# A nanobody against a DUF86 domain-containing protein

The target was a DUF86 domain-containing protein from Microbacteriaceae.

Target sequence: MRRTDRECLQDALDHLTVLQAHLAESDRDDQMVMDAAALRLSAAIDSVALVSEETRKGAIDGSSWRLIKSMRNRIVHAYGFMDPAVLRATFDDDIGGFERDVRRLLETLRIG

Starting nanobody, numbered sequentially along the chain: EVQLVESGGGLVQAGGSLRLSCVASGINSGLGNVAWYRQPPGNERDWVATIVFGLTDYADSVKGRFTVSRDNAKNTLYLQMNSLEPEDTATYYCWDQHRQIWGQGTLVTVSS

Folding the sequences together gives this model.
């Protein structure tokens, strides 16, 4: 059975919810917490990657999406070379906006 | 109500440098996904640079000469433009993807 765009977006939100819980319940200086949050971020991005391009473009333009995928690739393929400060800044500065984009896409699909 | 205001444009000789700023007002969170675009006189608006998740990407025509950066504490997006060429003459706009808003633009004129 094919996973729908709505199901993929909900999967992404579920990962982001767990990510936020990790950051809220634990010491942000704890490397284990940061590793777990990074894994959840990569999983959330992978879930959005399964969404049709037409749907995703409703909130995330192509130049932004290319960079979002680049973050996922760094986590998955080059995590040991990643600057922890960049990752922390992503959690502090960008996760909220990303979550809002995913929620906006879900709201669009709820009607249709 | 959120507004984006660009500044720092002006007249500069080829080979020179300028730093553009884009300040967001009326927001209670950081800028998130933001980009610079430019519109040469009589032409379409072209993508210049994007910053998302602390990662950057550039149009081929400006790569190596322009640097985009963001200071979310000040709700400000920057574009450092070096080695300017007459072809860089344009009105420069900032774009906030999450909020789907454009700034009013700042004119950069590069004379030979």
């Amino acid at each position: 059975m094919r996973r729908t765009d709505r199901e993929c977006l909900q999967d992404a939100l579920d990962h982001l919810t767990v990510l936020q819980a990790h950051l809220a319940e634990s010491d942000r200086d704890d490397q284990m917490v940061m590793d777990a949050a990074a894994l959840r971020l990569s999983a959330a991005i992978d879930s959005v990657a399964l969404v049709s391009e037409e749907t995703r473009k409703g909130a995330i333009d192509g130049s932004s999406w290319r960079l979002i995928k680049s973050m996922r690739n760094r986590i998955v393929h080059a995590y040991g070379f990643m600057d922890p400060a960049v990752l922390r800044a992503t959690f502090d500065d960008d996760i909220g906006g990303f979550e809002r984009d995913v929620r906006r896409l879900l709201e669009t699909l709820r009607i249709g | 109500e959120v507004q984006l205001v660009e500044s720092g444009g002006g007249l500069v000789q080829a080979g020179g440098s300028l730093r553009l700023s884009c300040v967001a007002s009326g927001i209670n969170s950081g800028l998130g996904n933001v980009a610079w675009y430019r519109q040469p006189p009589g032409n379409e608006r072209d993508w210049v640079a994007t910053i998302v998740f602390g990662l950057t990407d550039y149009a081929d025509s400006v790569k190596g000469r322009f640097t985009v950066s963001r200071d979310n504490a000040k709700n400000t997006l920057y574009l450092q433009m070096n080695s300017l060429e007459p072809e860089d003459t344009a009105t420069y706009y900032c774009w906030d993807q999450h909020r789907q808003i454009w700034g009013q633009g700042t004119l950069v004129t590069v004379s030979s």

Every structure and binding effect described here was predicted by computation, and none was measured.

## CDR2 and its neighbours

The first mutant was F53Y/Q97Y. The binder's Phe53 lay against the target's Leu41, Ile68, Met71, Thr90, Asp94 and Phe98, while its Gln97 hydrogen-bonded to Ser64, Asp101 and the backbone of Ala59 and Asp61. The modelled interaction became far weaker, with no reliable bound arrangement. A hydroxyl in a largely hydrophobic pocket or the loss of glutamine's amide could have been responsible.

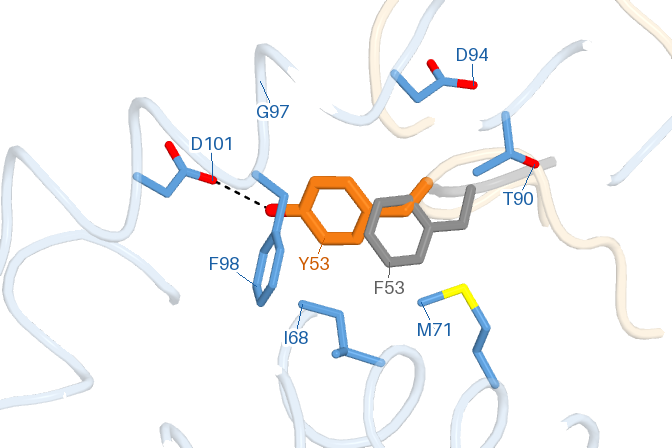
F53Y near the target's Ile68, Met71 and Phe98, with the old side chain gray, the new one orange and target residues blue. The close-ups each come from a single predicted structure, whose polar contacts are dashed; only those that persist from model to model count as bonds in the text.

I51F/F53N/L55H/T56W changed much of CDR2. Besides the pocket residue Phe53, it replaced Leu55, which rested on the target's Leu67, Ser70, Met71 and Arg74, and Ile51 and Thr56, which only grazed Leu67. Predicted binding weakened greatly, and the nanobody could not be placed with confidence. Making hydrophobic contacts polar may have been costly, though no replacement was isolated.

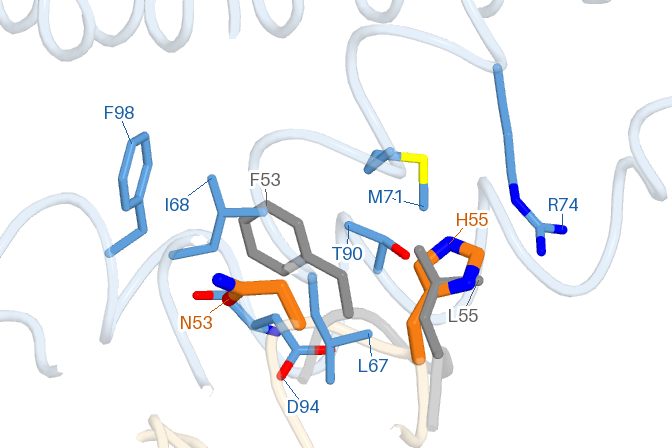
F53N and L55H, laid onto the earlier design's pose, with the target's Leu67, Met71 and Phe98.

S29Q/F53H/L55F/R99D again altered Phe53 and Leu55, along with Ser29 and Arg99, both near the target's Arg100. The result was a much weaker modelled interaction and no dependable complex. Any benefit from relieving the repulsion between the arginines was evidently outweighed.

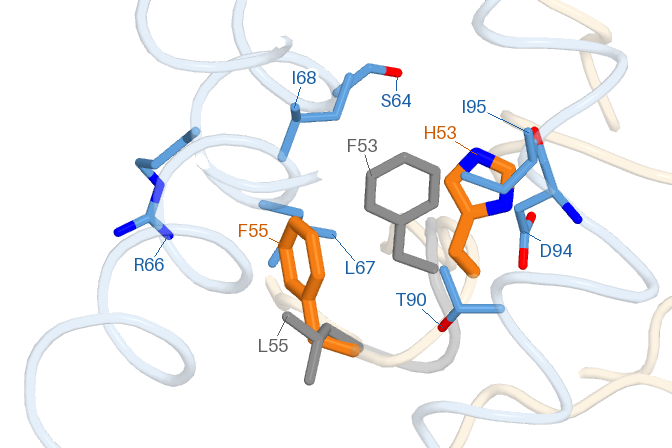
F53H and L55F, laid onto the earlier design's pose, with the target's Leu67, Ile68 and Asp94.

L55F/D57F put aromatic rings in place of Leu55 and Asp57, both of which touched the target's Leu67; Asp57 also formed a salt bridge with Arg66. The modelled interaction weakened sharply, leaving no trustworthy structure. The neighbouring rings may have been hard to accommodate together.

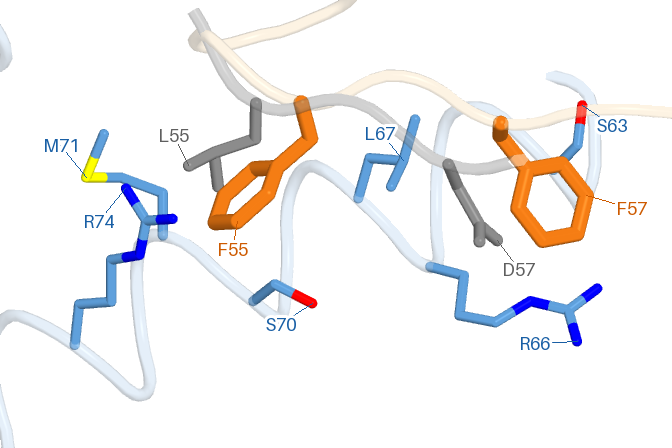
L55F and D57F beside the target's Arg66, Leu67 and Met71.

N33D/F53E introduced acids at Phe53 and at CDR1's Asn33, which lightly touched the target's Ser64, Ile68, Asp94 and Asp101. Predicted binding was far weaker, and no convincing complex emerged. Burying negative charge near the target's aspartates was a likely cost.

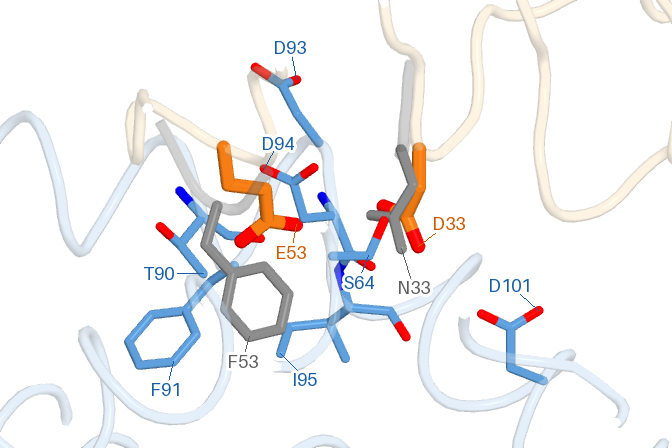
F53E and N33D, laid onto the earlier design's pose, with the target's Asp93, Asp94 and Asp101.

T50I/H98F replaced two hydrogen-bonding residues. Thr50 bonded to the target's Ser63 and touched Leu67; CDR3's His98 lay on Gly97 and bonded to Asp101 and, through its backbone, Arg104. The modelled interaction lost much of its strength. Both new side chains only brushed the target, suggesting that added hydrophobicity could not make up for the missing bonds.

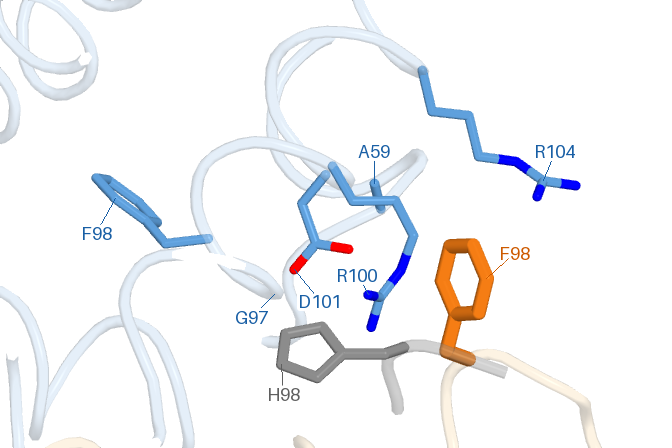
H98F with the target's Gly97, Asp101 and Arg104.

F53I/Q100R changed the pocket residue and the binder's Gln100, which grazed the target's Ala59. This weakened the modelled interaction. Ile53 kept Ile68, Met71, Thr90 and Asp94 but lost Leu41 and Phe98, so it probably reached less deeply. The new arginine bonded to the backbone of the target's Gly58 but sat near the like charge of Arg104, and either replacement could have contributed.

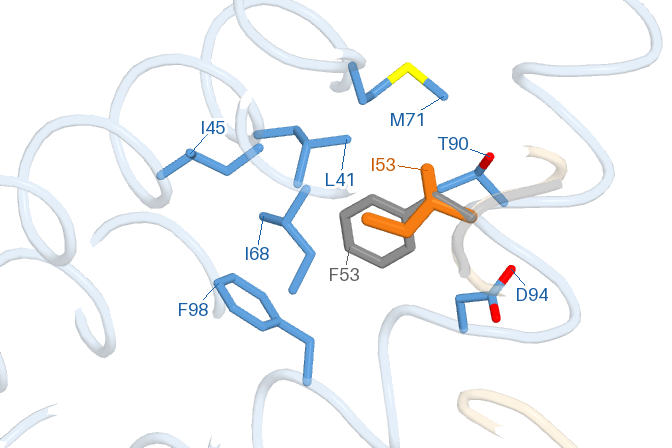
F53I among the target's Leu41, Ile68, Met71 and Phe98.

T50I/F53Y recombined earlier replacements, at the threonine bonded to the target's Ser63 and the phenylalanine in the pocket. Predicted binding fell steeply, with no reliable placement. Both had appeared only in failed combinations, so the blame could not be divided.

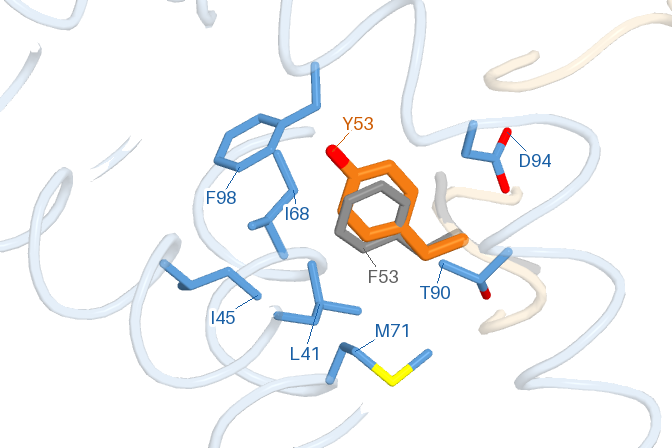
F53Y among the target's Leu41, Ile45, Ile68 and Phe98.

T50R alone lengthened the side chain facing the target's Ser63 and Leu67. The modelled interaction stayed about the same. Arg50 formed a salt bridge with Asp61 and hydrogen bonds with Ser63 and Ser64, but the binder's Gln97 lost its hold on Ile60 and Asp61, and Val52 left Ser64. Gains and losses perhaps cancelled, and the starting sequence remained the working design.

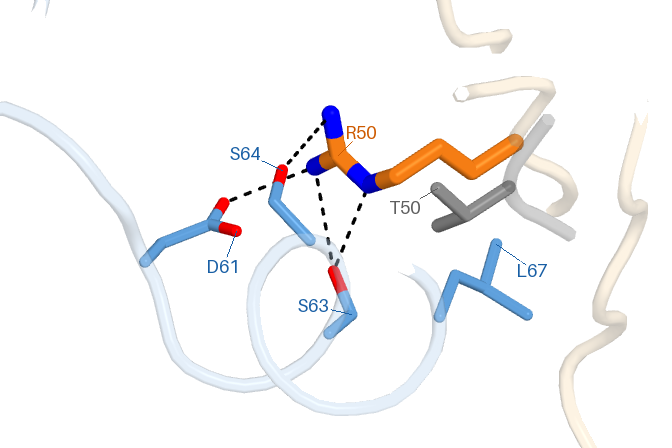
T50R with the target's Asp61, Ser63, Ser64 and Leu67.

## CDR1 and the flanks of the interface

G32K added a long, positive side chain where the binder's Gly32 just reached the target's Asp94. The modelled interaction got weaker. Lys32 lay against Asp93 and bonded to its backbone without forming a salt bridge. A nearby acidic patch apparently did not compensate for its length.

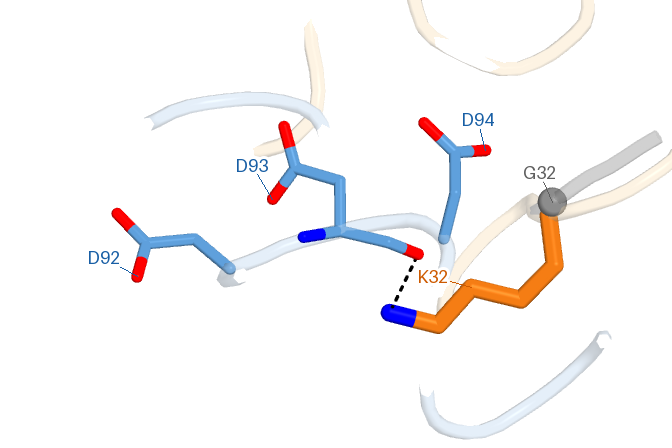
G32K beside the target's Asp92, Asp93 and Asp94.

D57G removed the side chain that paired with the target's Arg66 and rested on Leu67. The modelled interaction grew stronger, and this mutant became the working design. Gly57 hardly met Leu67, and Val52 and Gln97 also lost contacts, so the contacts did not explain the gain. Possibly the cost of holding a charge against Leu67 had exceeded the salt bridge's worth.

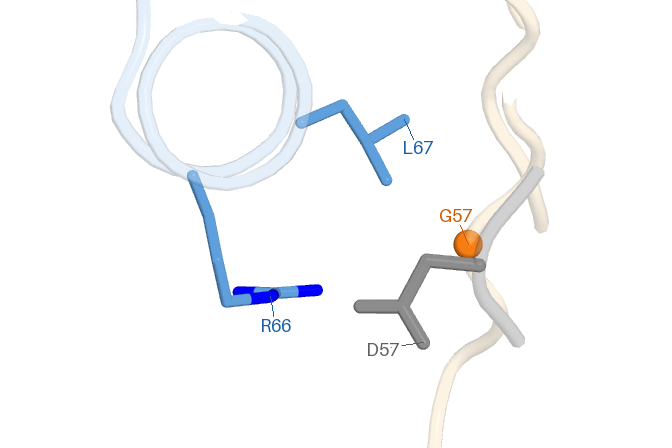
D57G with the target's Arg66 and Leu67.

G32R/T56F/Q97V/H98V touched every CDR. Gly32 skimmed the target's Asp93 and Asp94, and Thr56 skimmed Leu67. Gln97 bonded to the backbone of Ala59, and His98 to Gly97, Asp101 and Arg104. Predicted binding was much weaker, without a credible complex. Valine side chains cannot hydrogen-bond, a plausible cause, although the bulk added at 32 and 56 may also have mattered.

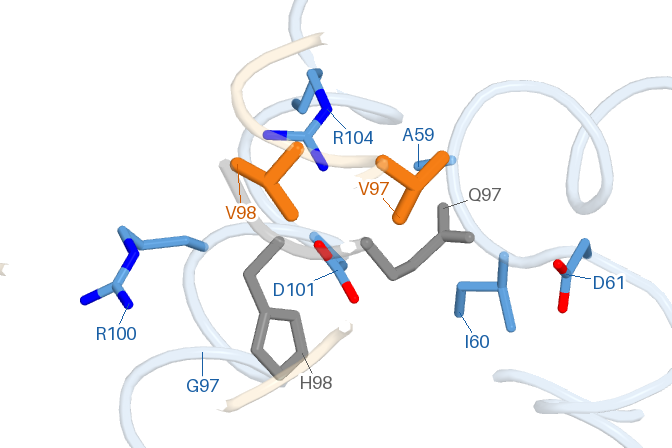
H98V and Q97V, laid onto the earlier design's pose, with the target's Ala59, Asp101 and Arg104.

G32S/H98N placed small polar residues at the glycine beside the target's Asp94 and the histidine bonded to Asp101. A stronger modelled interaction followed, and both replacements entered the working design. Ser32 rested on Asp94 and hydrogen-bonded to it, while Asn98 preserved the histidine's contacts; the binder's Asn72 lost Asp93. The serine's bond was an attractive explanation, but neither replacement was tested alone.

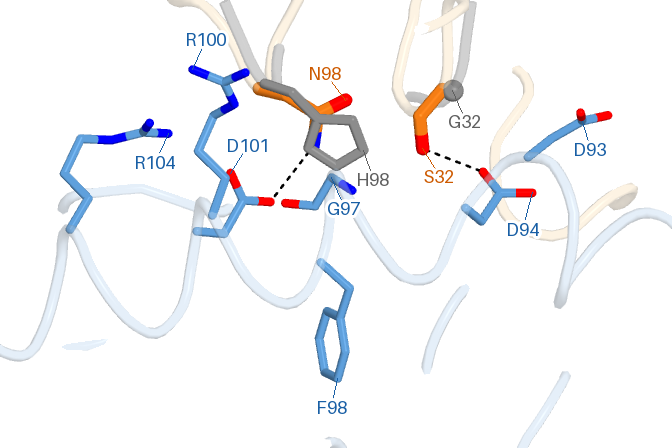
H98N and G32S with the target's Asp94, Gly97, Asp101 and Arg104.

In G30R/N33S/L55W/Q100R, the outgoing Gly30 had no lasting target contact. Asn33 now bonded to the target's Ser64, Leu55 covered Leu67, Ser70, Met71 and Arg74, and Gln100 leaned on Arg104. The modelled interaction strengthened, and all four replacements were carried forward. Arg30 formed a salt bridge with Asp93 and bonded to the backbone of Asp92, while the other three kept their predecessors' partners. The binder's Thr50, Val52 and Asn72 also regained contacts. Charge pairing and tryptophan's broader surface may both have helped, but their shares were unknown.

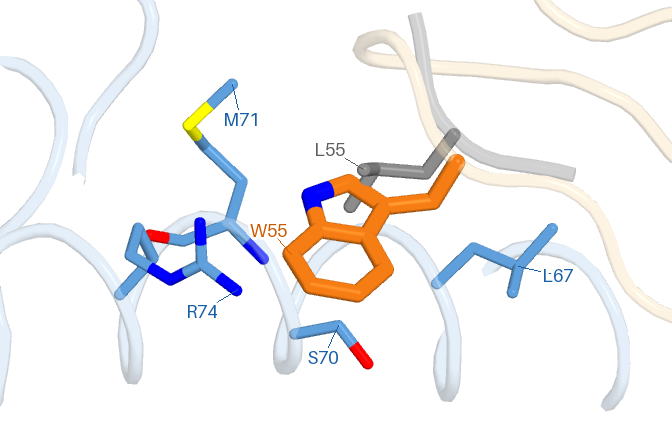
L55W against the target's Leu67, Ser70, Met71 and Arg74.

## The helical face and the acidic patch

G57L restored a side chain where glycine only grazed the target's Leu67. Predicted binding was essentially unchanged, and the working design kept Gly57. Leu57 lay against Ser63, Arg66 and Leu67, and Thr50 gained contact with Ser63, while Val52 lost Ile68. Since leucine did about as well as glycine, the earlier gain probably came from removing aspartate rather than from making room.

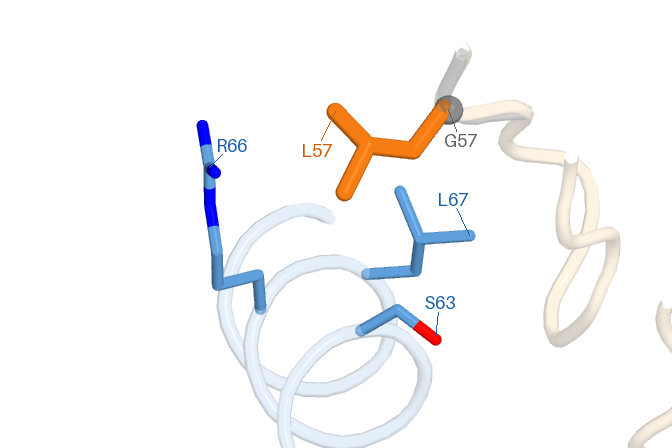
G57L with the target's Ser63, Arg66 and Leu67.

S32Q lengthened the polar side chain that bonded to the target's Asp94. It made the modelled interaction far weaker. Gln32 bonded instead to the backbone of Asp93 and Gly97, and the binder's Ser33, Trp55 and Asn72 lost contact with Ser64, Ser70 and Asp93, respectively. As with lysine, a long side chain here seemed to fit poorly, perhaps displacing the loop.

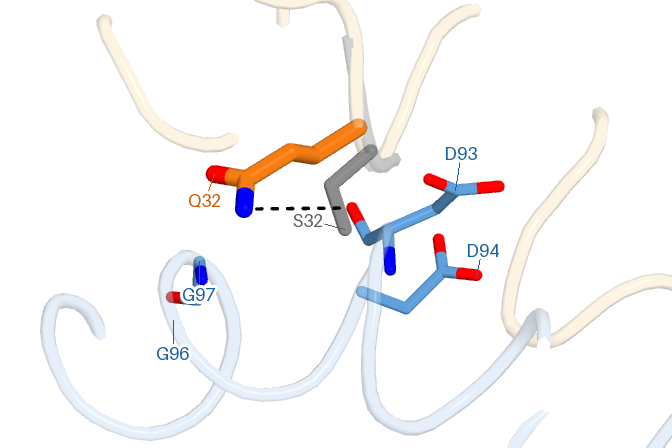
S32Q near the target's Asp93, Asp94 and Gly97.

G57S/N98L changed the glycine by the target's Leu67 and the asparagine bonded to Gly97, Asp101 and Arg104. Predicted binding dropped greatly, and no bound arrangement was dependable. Leucine, like phenylalanine and valine before it, offered no side-chain bond to Asp101. That made position 98 the likelier cause, though the serine could not be excluded.

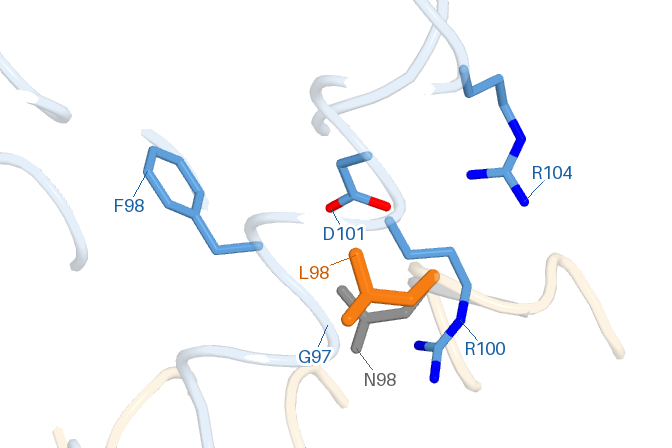
N98L, laid onto the earlier design's pose, with the target's Gly97, Asp101 and Arg104.

F53L shrank the residue that now touched the target's Leu41, Ile45, Ile68, Met71, Thr90, Asp94 and Phe98. The modelled interaction was far weaker. Leu53 no longer reached Leu41, Ile45 or Met71. The binder's Ser32 shifted to backbone partners, Ser33 lost its bond to Ser64, and Tyr37 gained one to Asp61. This lone replacement suggested that the pocket needed phenylalanine's size and shape as well as hydrophobicity.

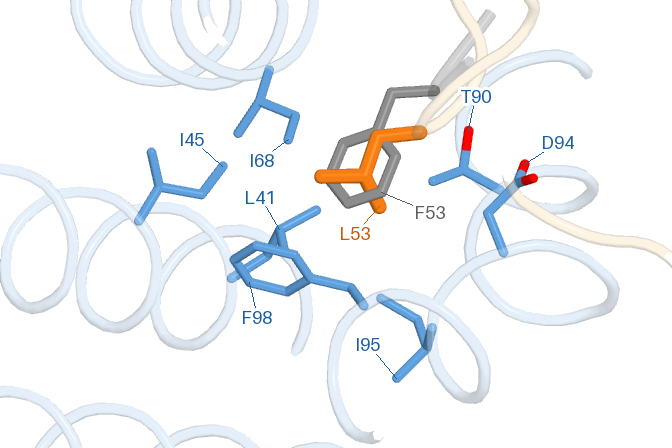
F53L among the target's Leu41, Ile45, Ile68 and Phe98.

## What the target wants from a binder

The best design carried G30R/G32S/N33S/L55W/D57G/H98N/Q100R. Its predicted interface was confident, and its modelled interaction was far stronger than the starting nanobody's.

Final sequence: EVQLVESGGGLVQAGGSLRLSCVASGINSRLSSVAWYRQPPGNERDWVATIVFGWTGYADSVKGRFTVSRDNAKNTLYLQMNSLEPEDTATYYCWDQNRRIWGQGTLVTVSS

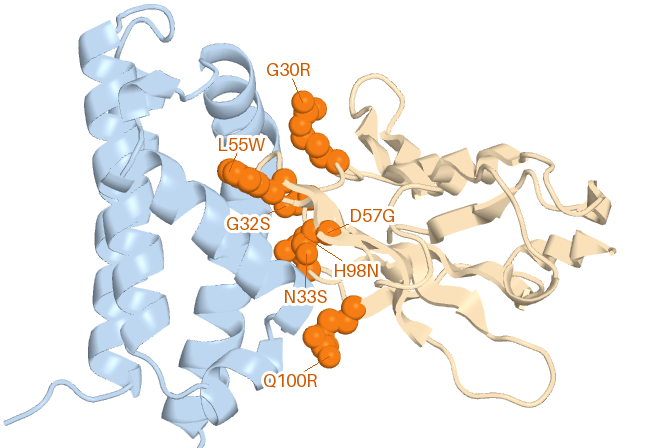
The final complex, with the target pale blue, the binder pale orange and side chains that differ from the start as orange spheres.

The predictions favored a hydrophobic centre built on the binder's Phe53, in the pocket lined by the target's Leu41, Ile45, Ile68, Met71 and Phe98. Every mutant that replaced it fared worse, although only leucine was tested alone. Beside it, Val52 and Trp55 covered the helix around the target's Leu67, with tryptophan supported only in combination. Binder position 57 did better with glycine than aspartate and tolerated leucine, while position 50 accepted threonine or arginine, both bonding to the target's Ser63.

Around that centre, the predictions favored polar groups of suitable reach. The best design offered Arg30 and the framework's Arg70 to the target's Asp93, a short Ser32 to Asp94, Ser33 to Ser64, and the amides of Gln97 and Asn98 to Asp101 and nearby backbone.

They argued against smaller or polar residues at binder position 53 and long side chains at 32. Less firmly, because the evidence came from combinations, they also argued against losing the hydrogen-bonding side chains at 97 and 98.